# Editing a minibinder against a bacterial RloB-like protein

The target, an RloB-like protein: MARYKREIKKTLLVVGEGDSEKAFLQHLRSLYCTRGDGVKVTIRNAHGKGPDNVVNFAIRQLNVCSYDACVVVLDTDIPWTERLKKKAKKANIELVGSSPCLEGFLLLILGTYPPEQSVQCKKDIKRFLGIDLTEWESYASSFPKTLLEDARLKISQLDRLLRYYEG

The starting minibinder: QLSEKEFAEKYEAAKKMTAKELAKEVKKAKKAGEFSEKDKIIVRVVAYRMKREKGISKEDFKELKELAQ

The predicted pose of the binder on its target:
Amino acid sequence: MARYKREIKKTLLVVGEGDSEKAFLQHLRSLYCTRGDGVKVTIRNAHGKGPDNVVNFAIRQLNVCSYDACVVVLDTDIPWTERLKKKAKKANIELVGSSPCLEGFLLLILGTYPPEQSVQCKKDIKRFLGIDLTEWESYASSFPKTLLEDARLKISQLDRLLRYYEG
Amino acid sequence: QLSEKEFAEKYEAAKKMTAKELAKEVKKAKKAGEFSEKDKIIVRVVAYRMKREKGISKEDFKELKELAQ
């Protein structure tokens, strides 16, 4: 079949565990997925607890629609089993870890020293920023592209995620 | 109420300063009434980066955090 001269946009499914993860992922989309030849990013909230529920949700989404790539963002405070990792690999799902949780990942992006416990990360991010993490527009004042570009040089999980947004 | 361009310029400029230079600039901006909430975030981020990557003194780091409260 004859190919169009223009490129067909790549499609990416990104799945987060909850509302705050979705909001952060939407903020990244607003910065890295500009008009033109960018990646079309679809963001879903799994509304689930625990890594298995989130990965299973992503698999179900892949059964409904075709995507060129799929990323699942997971907290690491619940250790990933070998079974979970094999399931994700079999489904061609890239796992991106937020340690220990989203709030810890955000603290690390900001250059701080995130605590090991998720409860303390949630307290620390509230004190540091005081923004509504469930609203994607709230991230604009604290996570501009210039800061994220610096952070990705030191944070491999952020760099991996952003490379998927960039195609 | 910084534009994305103004944020980028201020962030890049702050990164090039020493901790003492940044503290001096923040004090000057606060005195002039020109230290926004977004400026506080820039200073906090840069202060932590300086501590982590440049090894600035505990005292300088504490001063920058206090100024950005």

The site is largely helical. It offers nonpolar side chains (Leu110, Phe128, Pro144, Leu147), a loop from Gly111 to Tyr113, and the charges of Asp150 and Lys154. The 69-residue binder meets it with helices 1 and 3. Below, residues numbered above 100 are the target's and all others are the binder's.

Every structure and every change in binding here is a prediction, not a measurement. Each variant is built on and compared with the baseline, the best design so far.

## Tyr11Arg and Tyr48Phe

Q: True or false: Tyr11Arg with Tyr48Phe strengthens predicted binding.

A: False; it gets weaker. In the baseline, Tyr11 on helix 1 lies against Thr146 and Leu147 and hydrogen-bonds to Asp150, while Tyr48 on helix 3 covers the target's loop and Phe128. The variant cannot be placed reliably, and neither edit can be blamed alone.

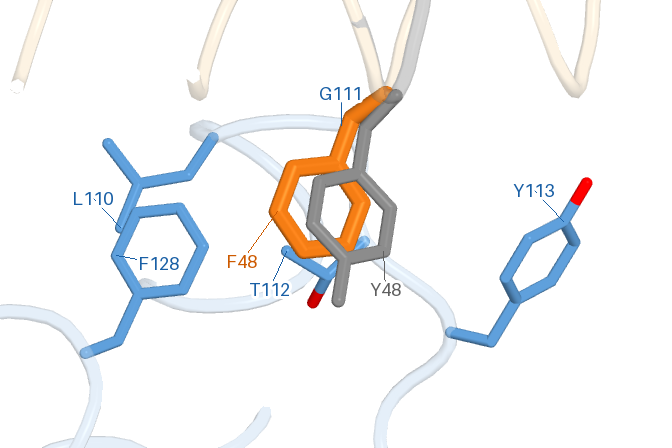
Tyr48Phe overlaid on the earlier pose, with the old side chain gray, the new one orange, and target residues including Tyr113 and Phe128 blue. Each close-up shows one of several predicted models, with close polar atoms joined by dashes; the description keeps to bonds found in a majority of the models.

## Arg52Pro

Q: How does Arg52Pro look for binding?

A: Poor; predicted binding deteriorates. Arg52 on helix 3 hydrogen-bonds to the Thr112 backbone and leans on Tyr113. Proline cannot donate that bond and tends to disrupt helices, which may explain why no dependable complex emerges.

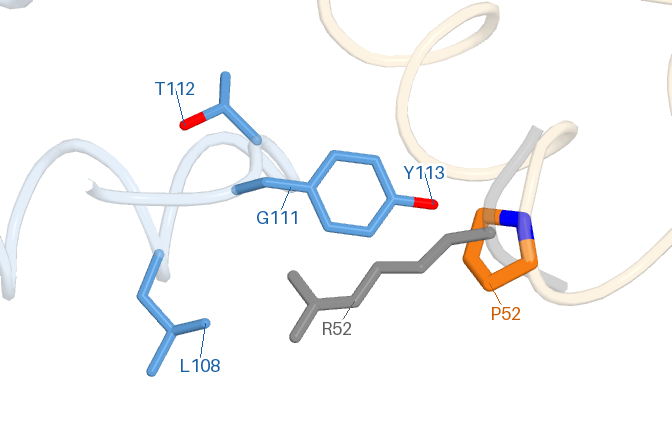
Arg52Pro overlaid on the earlier pose, near target Thr112 and Tyr113.

## Arg52Lys

Q: Is Arg52Lys predicted to bind more strongly or weakly than the baseline?

A: Neither; it is about on par. Lysine keeps the Tyr113 contact and bonds to the backbone at Gly111 and Thr112, so another long hydrogen-bond donor apparently serves as well. The baseline retains arginine.

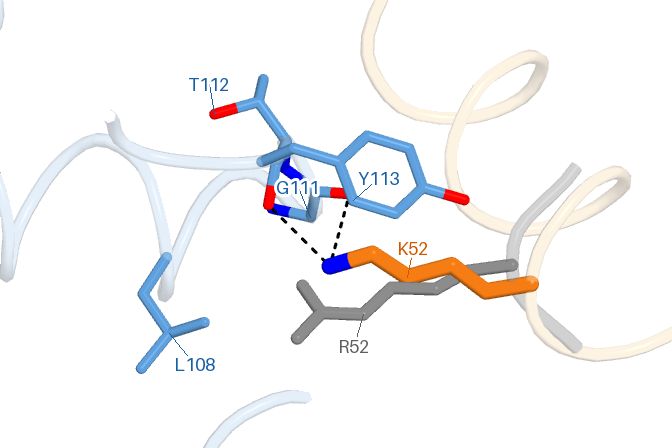
Arg52Lys beside target Gly111, Thr112 and Tyr113.

## Val45Phe and Glu53Ile

Q: True or false: Val45Phe with Glu53Ile improves modelled binding.

A: False; it weakens. On helix 3, Val45 nestles against Leu110 and Leu147, and Glu53 forms a salt bridge with Lys154. Phenylalanine may crowd the leucines and isoleucine cannot pair with a charge, but the variant's placement is uncertain.

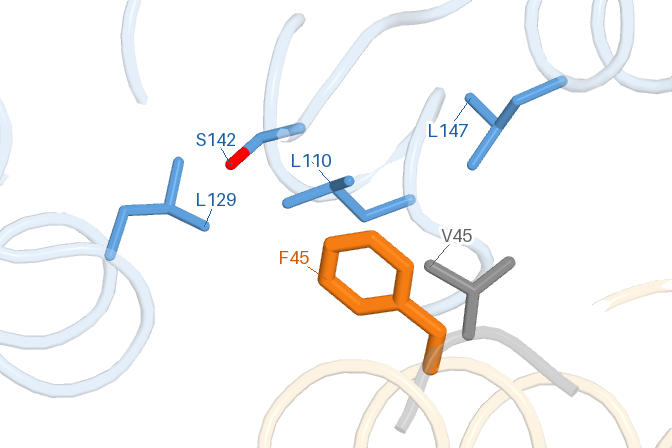
Val45Phe with target Leu110, Leu129 and Leu147.

## Lys51Leu

Q: What is the outlook for Lys51Leu?

A: Unremarkable, with predicted binding essentially unchanged. Lys51 on helix 3 only grazes Tyr113, and leucine makes no lasting contact, suggesting a peripheral position. The edit is dropped.

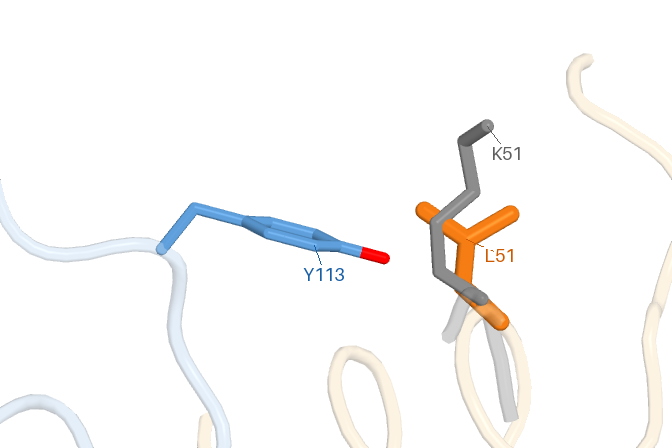
Lys51Leu near target Tyr113.

## Phe7Ile and Arg44Asn

Q: Do Phe7Ile and Arg44Asn make a stronger or weaker predicted binder?

A: Weaker. Phe7 on helix 1 rests on Pro144, while Arg44 on helix 3 lies along Phe128 and bonds to its backbone. The shorter replacements may fail to reach, though there is no trustworthy structure to show it.

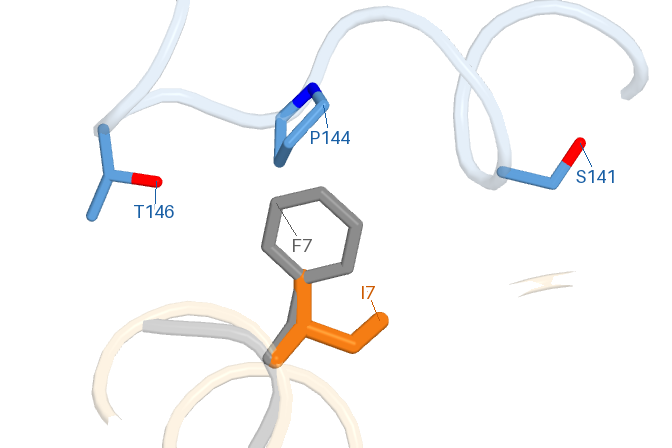
Phe7Ile overlaid on the earlier pose, near target Pro144 and Thr146.

## Ile41Leu and Arg44Lys

Q: True or false: Ile41Leu with Arg44Lys strengthens computed binding.

A: True, it improves, and both edits enter the baseline. On helix 3, Leu41 still touches Ser142, and Lys44 preserves the packing and backbone bond at Phe128. Elsewhere, Phe7 gains Thr146, Tyr11 loses Leu147, and Glu12 no longer sits near the like charge of Asp150. A subtle resettling may be responsible, but the contacts single out neither edit.

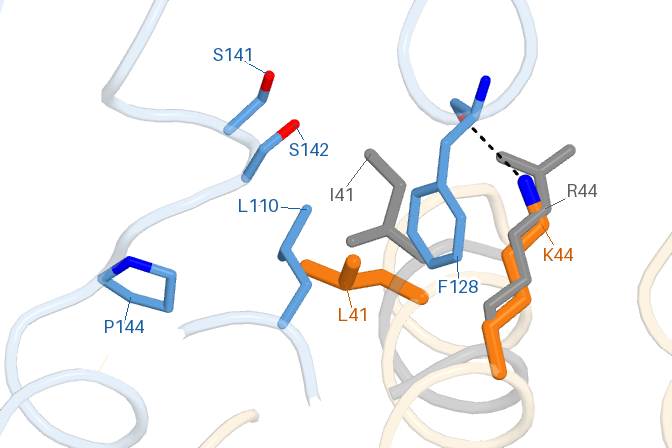
Ile41Leu and Arg44Lys with target Phe128 and Ser142.

## Leu41Thr

Q: How does Leu41Thr look for binding?

A: Unfavorable; predicted binding falls. Threonine keeps the Ser142 contact and even adds a hydrogen bond to the Ser141 backbone. That bond seemingly cannot make up for leucine's larger nonpolar surface.

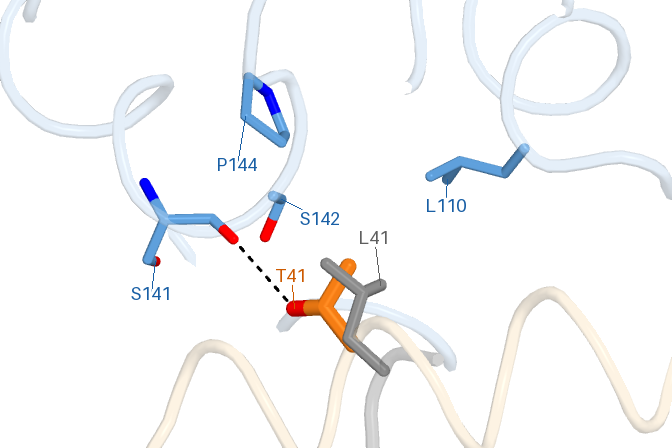
Leu41Thr beside target Ser141 and Ser142.

## Lys38Gln

Q: Is the Lys38Gln variant a stronger or weaker predicted binder than the baseline?

A: Far stronger, and it becomes the baseline. Lys38 on helix 3 has no steady partner in the preceding design, whereas glutamine packs against Ser141 and hydrogen-bonds to its backbone. Binder Gln1 also reaches Ser141, and Glu4 bonds to the Lys145 backbone. The neutral amide may help seat this edge of the interface.

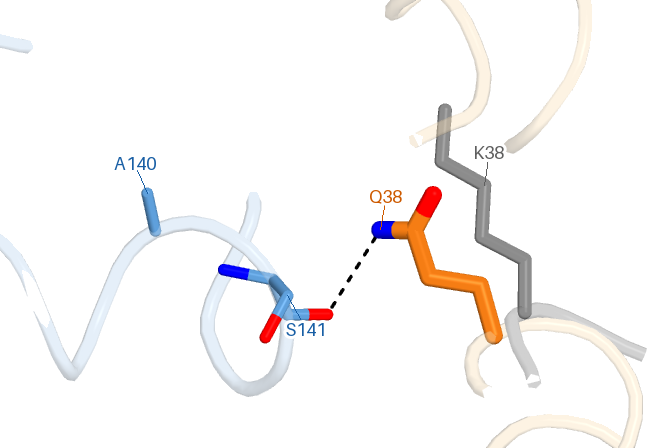
Lys38Gln beside target Ala140 and Ser141.

## Lys44Glu and Arg52Asn

Q: True or false: Lys44Glu with Arg52Asn tightens predicted binding.

A: False; it loosens. Glu44 still touches Phe128 but cannot donate a hydrogen bond to its backbone. Asn52 keeps a bond to Gly111 while giving up Thr112 and Tyr113. Glu4 also loses its backbone bonds, and these losses seem to outweigh a new bond from Arg49 to the Ile109 backbone.

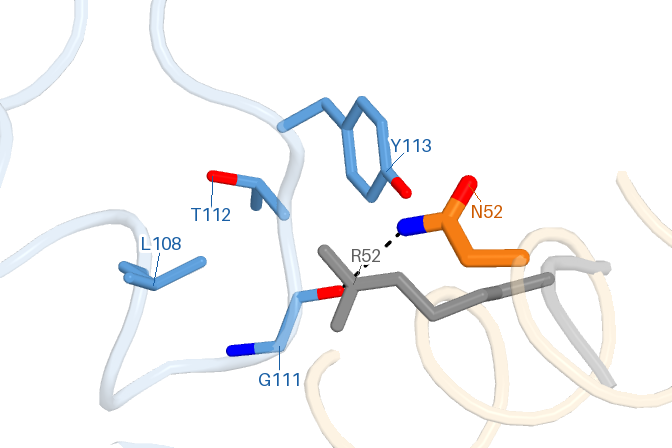
Arg52Asn with target Gly111, Thr112 and Tyr113.

## Tyr11Asn

Q: How does binding fare with Tyr11Asn?

A: Very poorly; predicted binding drops sharply. Tyr11 packs against Leu147 while hydrogen-bonding to Asp150. Asparagine is probably too short to do both, and the variant has no convincing bound arrangement.

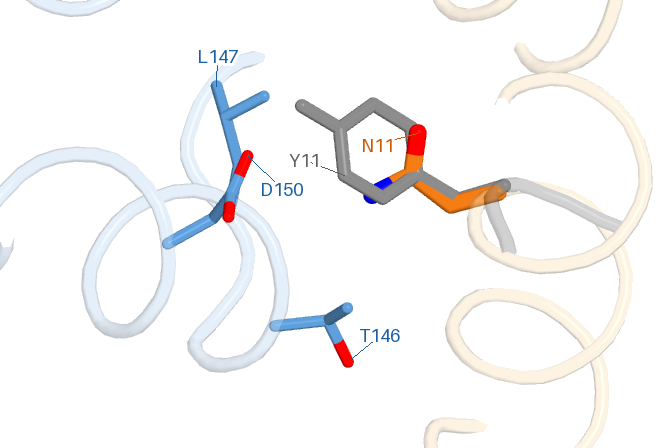
Tyr11Asn overlaid on the earlier pose, near target Leu147 and Asp150.

## Lys44Leu and Glu53Trp

Q: Is modelled binding stronger or weaker with Lys44Leu and Glu53Trp?

A: Weaker. Leu44 still meets Phe128 and Trp53 lies against Lys154, but the backbone hydrogen bond and the salt bridge are gone. Packing alone appears not to replace these polar links.

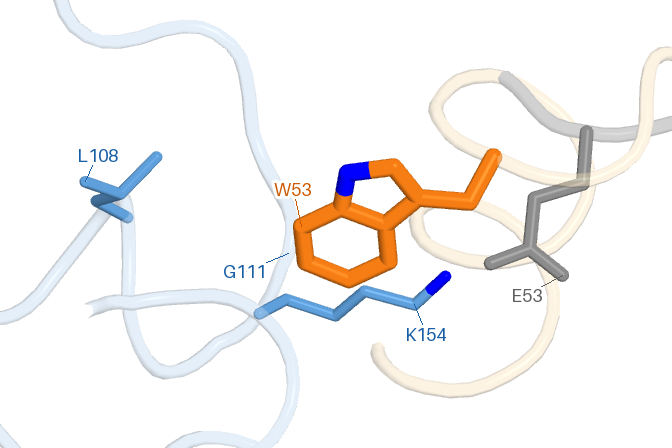
Glu53Trp near target Lys154.

## Glu4Gly and Glu53Gln

Q: True or false: Glu4Gly with Glu53Gln strengthens predicted binding.

A: False; it gets much weaker. Glu4 on helix 1 hydrogen-bonds to Lys145 and Thr146, whereas glycine only brushes Thr146. Neutral Gln53 forfeits the Lys154 salt bridge, and Arg52 loses its bond to Thr112. Loosening both helices at once may explain the size of the drop.

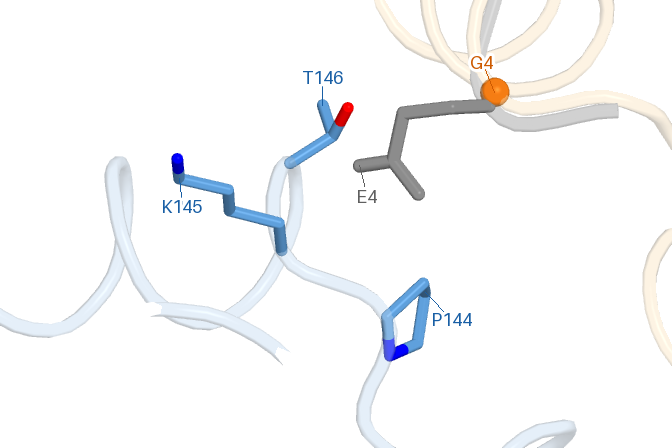
Glu4Gly beside target Lys145 and Thr146.

## Leu41Ser

Q: What is the outlook for Leu41Ser?

A: Bleak; computed binding deteriorates greatly. Leucine sits against Ser142, while the serine variant finds no reliable fit. Serine is smaller than threonine and costs more, suggesting that this position needs nonpolar bulk.

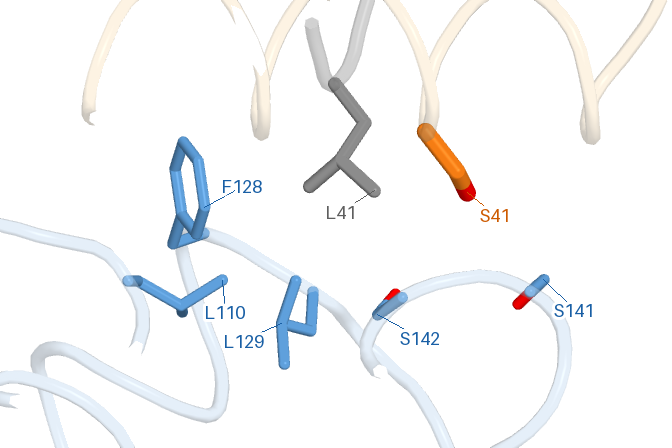
Leu41Ser with target Leu110, Phe128 and Ser142.

## Glu4Met and Phe7Met

Q: Do Glu4Met and Phe7Met make a stronger or weaker predicted binder?

A: Far weaker. Methionine offers neither Glu4's hydrogen bonding to Lys145 and Thr146 nor Phe7's flat ring against Pro144. Either loss could matter, and the variant's position on the target is unresolved.

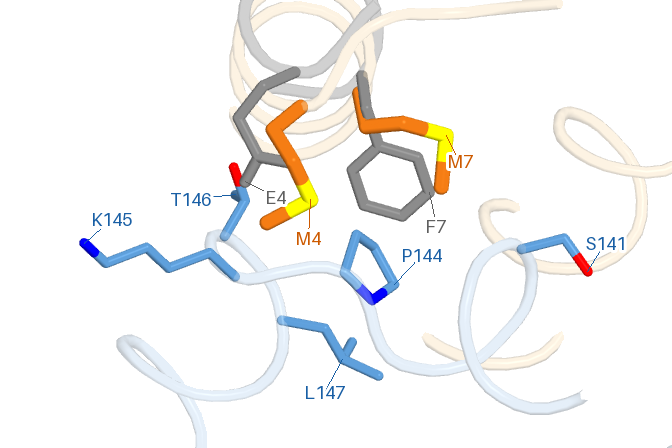
Glu4Met and Phe7Met overlaid on the earlier pose, near target Pro144, Lys145 and Thr146.

## Tyr48Asn and Arg52His

Q: True or false: Tyr48Asn with Arg52His improves modelled binding.

A: True, and both are carried forward. Asn48 gives up tyrosine's contact with Phe128 but bonds to the Leu110 backbone and fits against Gly111 and Thr112. His52 stays on Tyr113 and trades arginine's backbone bonds for bonding to the Thr112 side chain.

Arg49 gains a bond to the Ile109 backbone, although Glu4 releases Lys145 and Gln38 loses its packing against Ser141. The smaller pair may let helix 3 settle closer to the loop, but the credit cannot be divided.

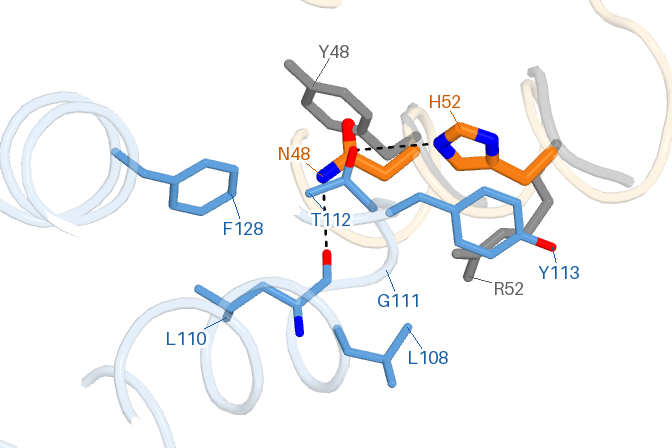
Tyr48Asn and Arg52His along target Leu110 to Tyr113.

## Lys44Ile and Val45Lys

Q: How do Lys44Ile and Val45Lys look for binding?

A: Very poor; predicted binding falls steeply. Isoleucine cannot reproduce Lys44's bond to the Phe128 backbone, and Lys45 would bring a charge to where valine meets Leu110 and Leu147. Both are plausible causes, with no credible complex to decide between them.

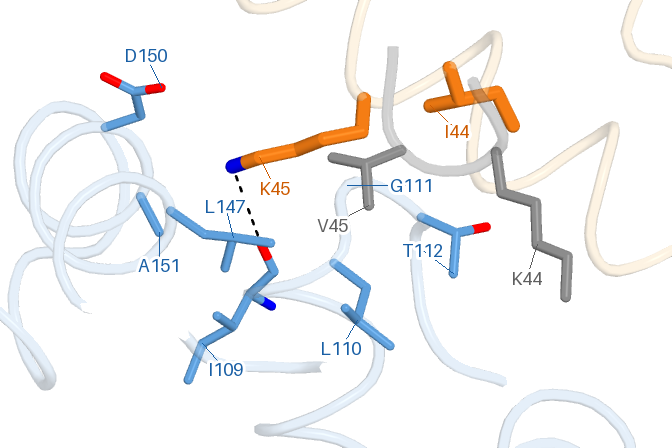
Val45Lys and Lys44Ile with target Leu110, Leu147 and Asp150.

## Phe7His and Lys44Met

Q: Is computed binding stronger or weaker with Phe7His and Lys44Met?

A: Much weaker. Histidine offers Pro144 and Thr146 a smaller, more polar ring than phenylalanine, and methionine lacks the amine that bonds to the Phe128 backbone. The variant does not dock convincingly, so these explanations are tentative.

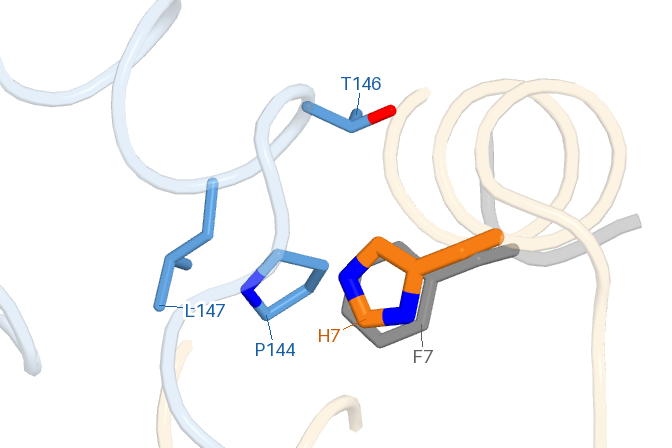
Phe7His overlaid on the earlier pose, near target Pro144 and Thr146.

## Glu12Phe and Ala23Leu

Q: True or false: Glu12Phe with Ala23Leu strengthens predicted binding.

A: False; it is essentially unchanged, and neither edit is kept. On helix 1, Phe12 reaches Thr146 where glutamate has no stable contact, but Tyr11 loses Thr146 and Val45 loses Leu147, perhaps cancelling the gain. Position 23 on helix 2 stays out of the interface.

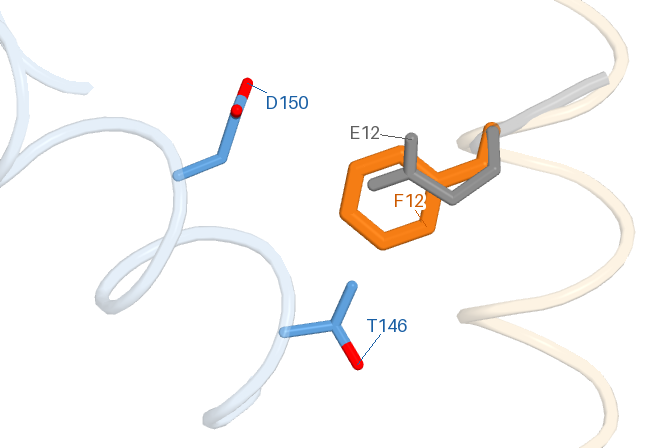
Glu12Phe near target Thr146 and Asp150.

## The resulting design

The best design carries Lys38Gln, Ile41Leu, Arg44Lys, Tyr48Asn and Arg52His. It is predicted to bind far better than the start, with a confidently modelled interface.

Its sequence: QLSEKEFAEKYEAAKKMTAKELAKEVKKAKKAGEFSEQDKLIVKVVANRMKHEKGISKEDFKELKELAQ

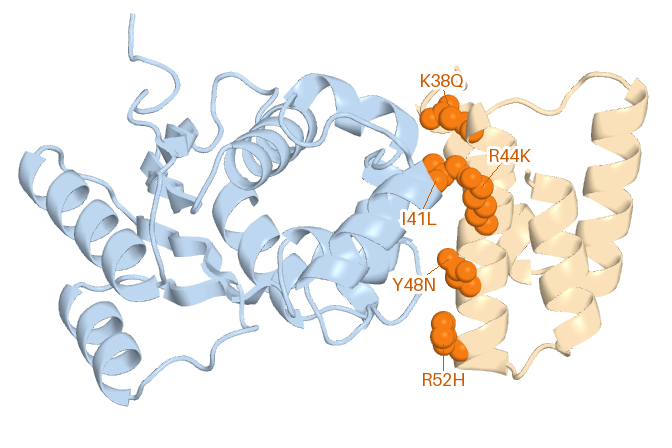
The final complex, with the target pale blue, the binder pale orange, and side chains that differ from the start as orange spheres.

## What this target wants from a binder

On helix 1, the predictions favor aromatic side chains: Tyr11 across Thr146, Leu147 and Asp150, and Phe7 on Pro144, though Phe7 is only ever edited alongside another position. Lys15, together with Arg49 from helix 3, complements the charge of Asp150.

On helix 3, they favor a nonpolar center, with leucine at 41 and probably a compact residue such as valine at 45. Around it belong hydrogen-bond donors for the target's backbone: Gln38 for Ser141, Lys44 for Phe128, Asn48 for Leu110 and Arg49 for Ile109. His52, favored jointly with Asn48, engages Thr112 and Tyr113, while acidic Glu53 faces Lys154.

The predictions argue against small polar residues at 11 or 41 and proline at 52. Less certainly, because the evidence comes from paired edits, they also discourage bulk or charge at 45, replacing the long basic side chain at 44, and removing the glutamates at 4 and 53.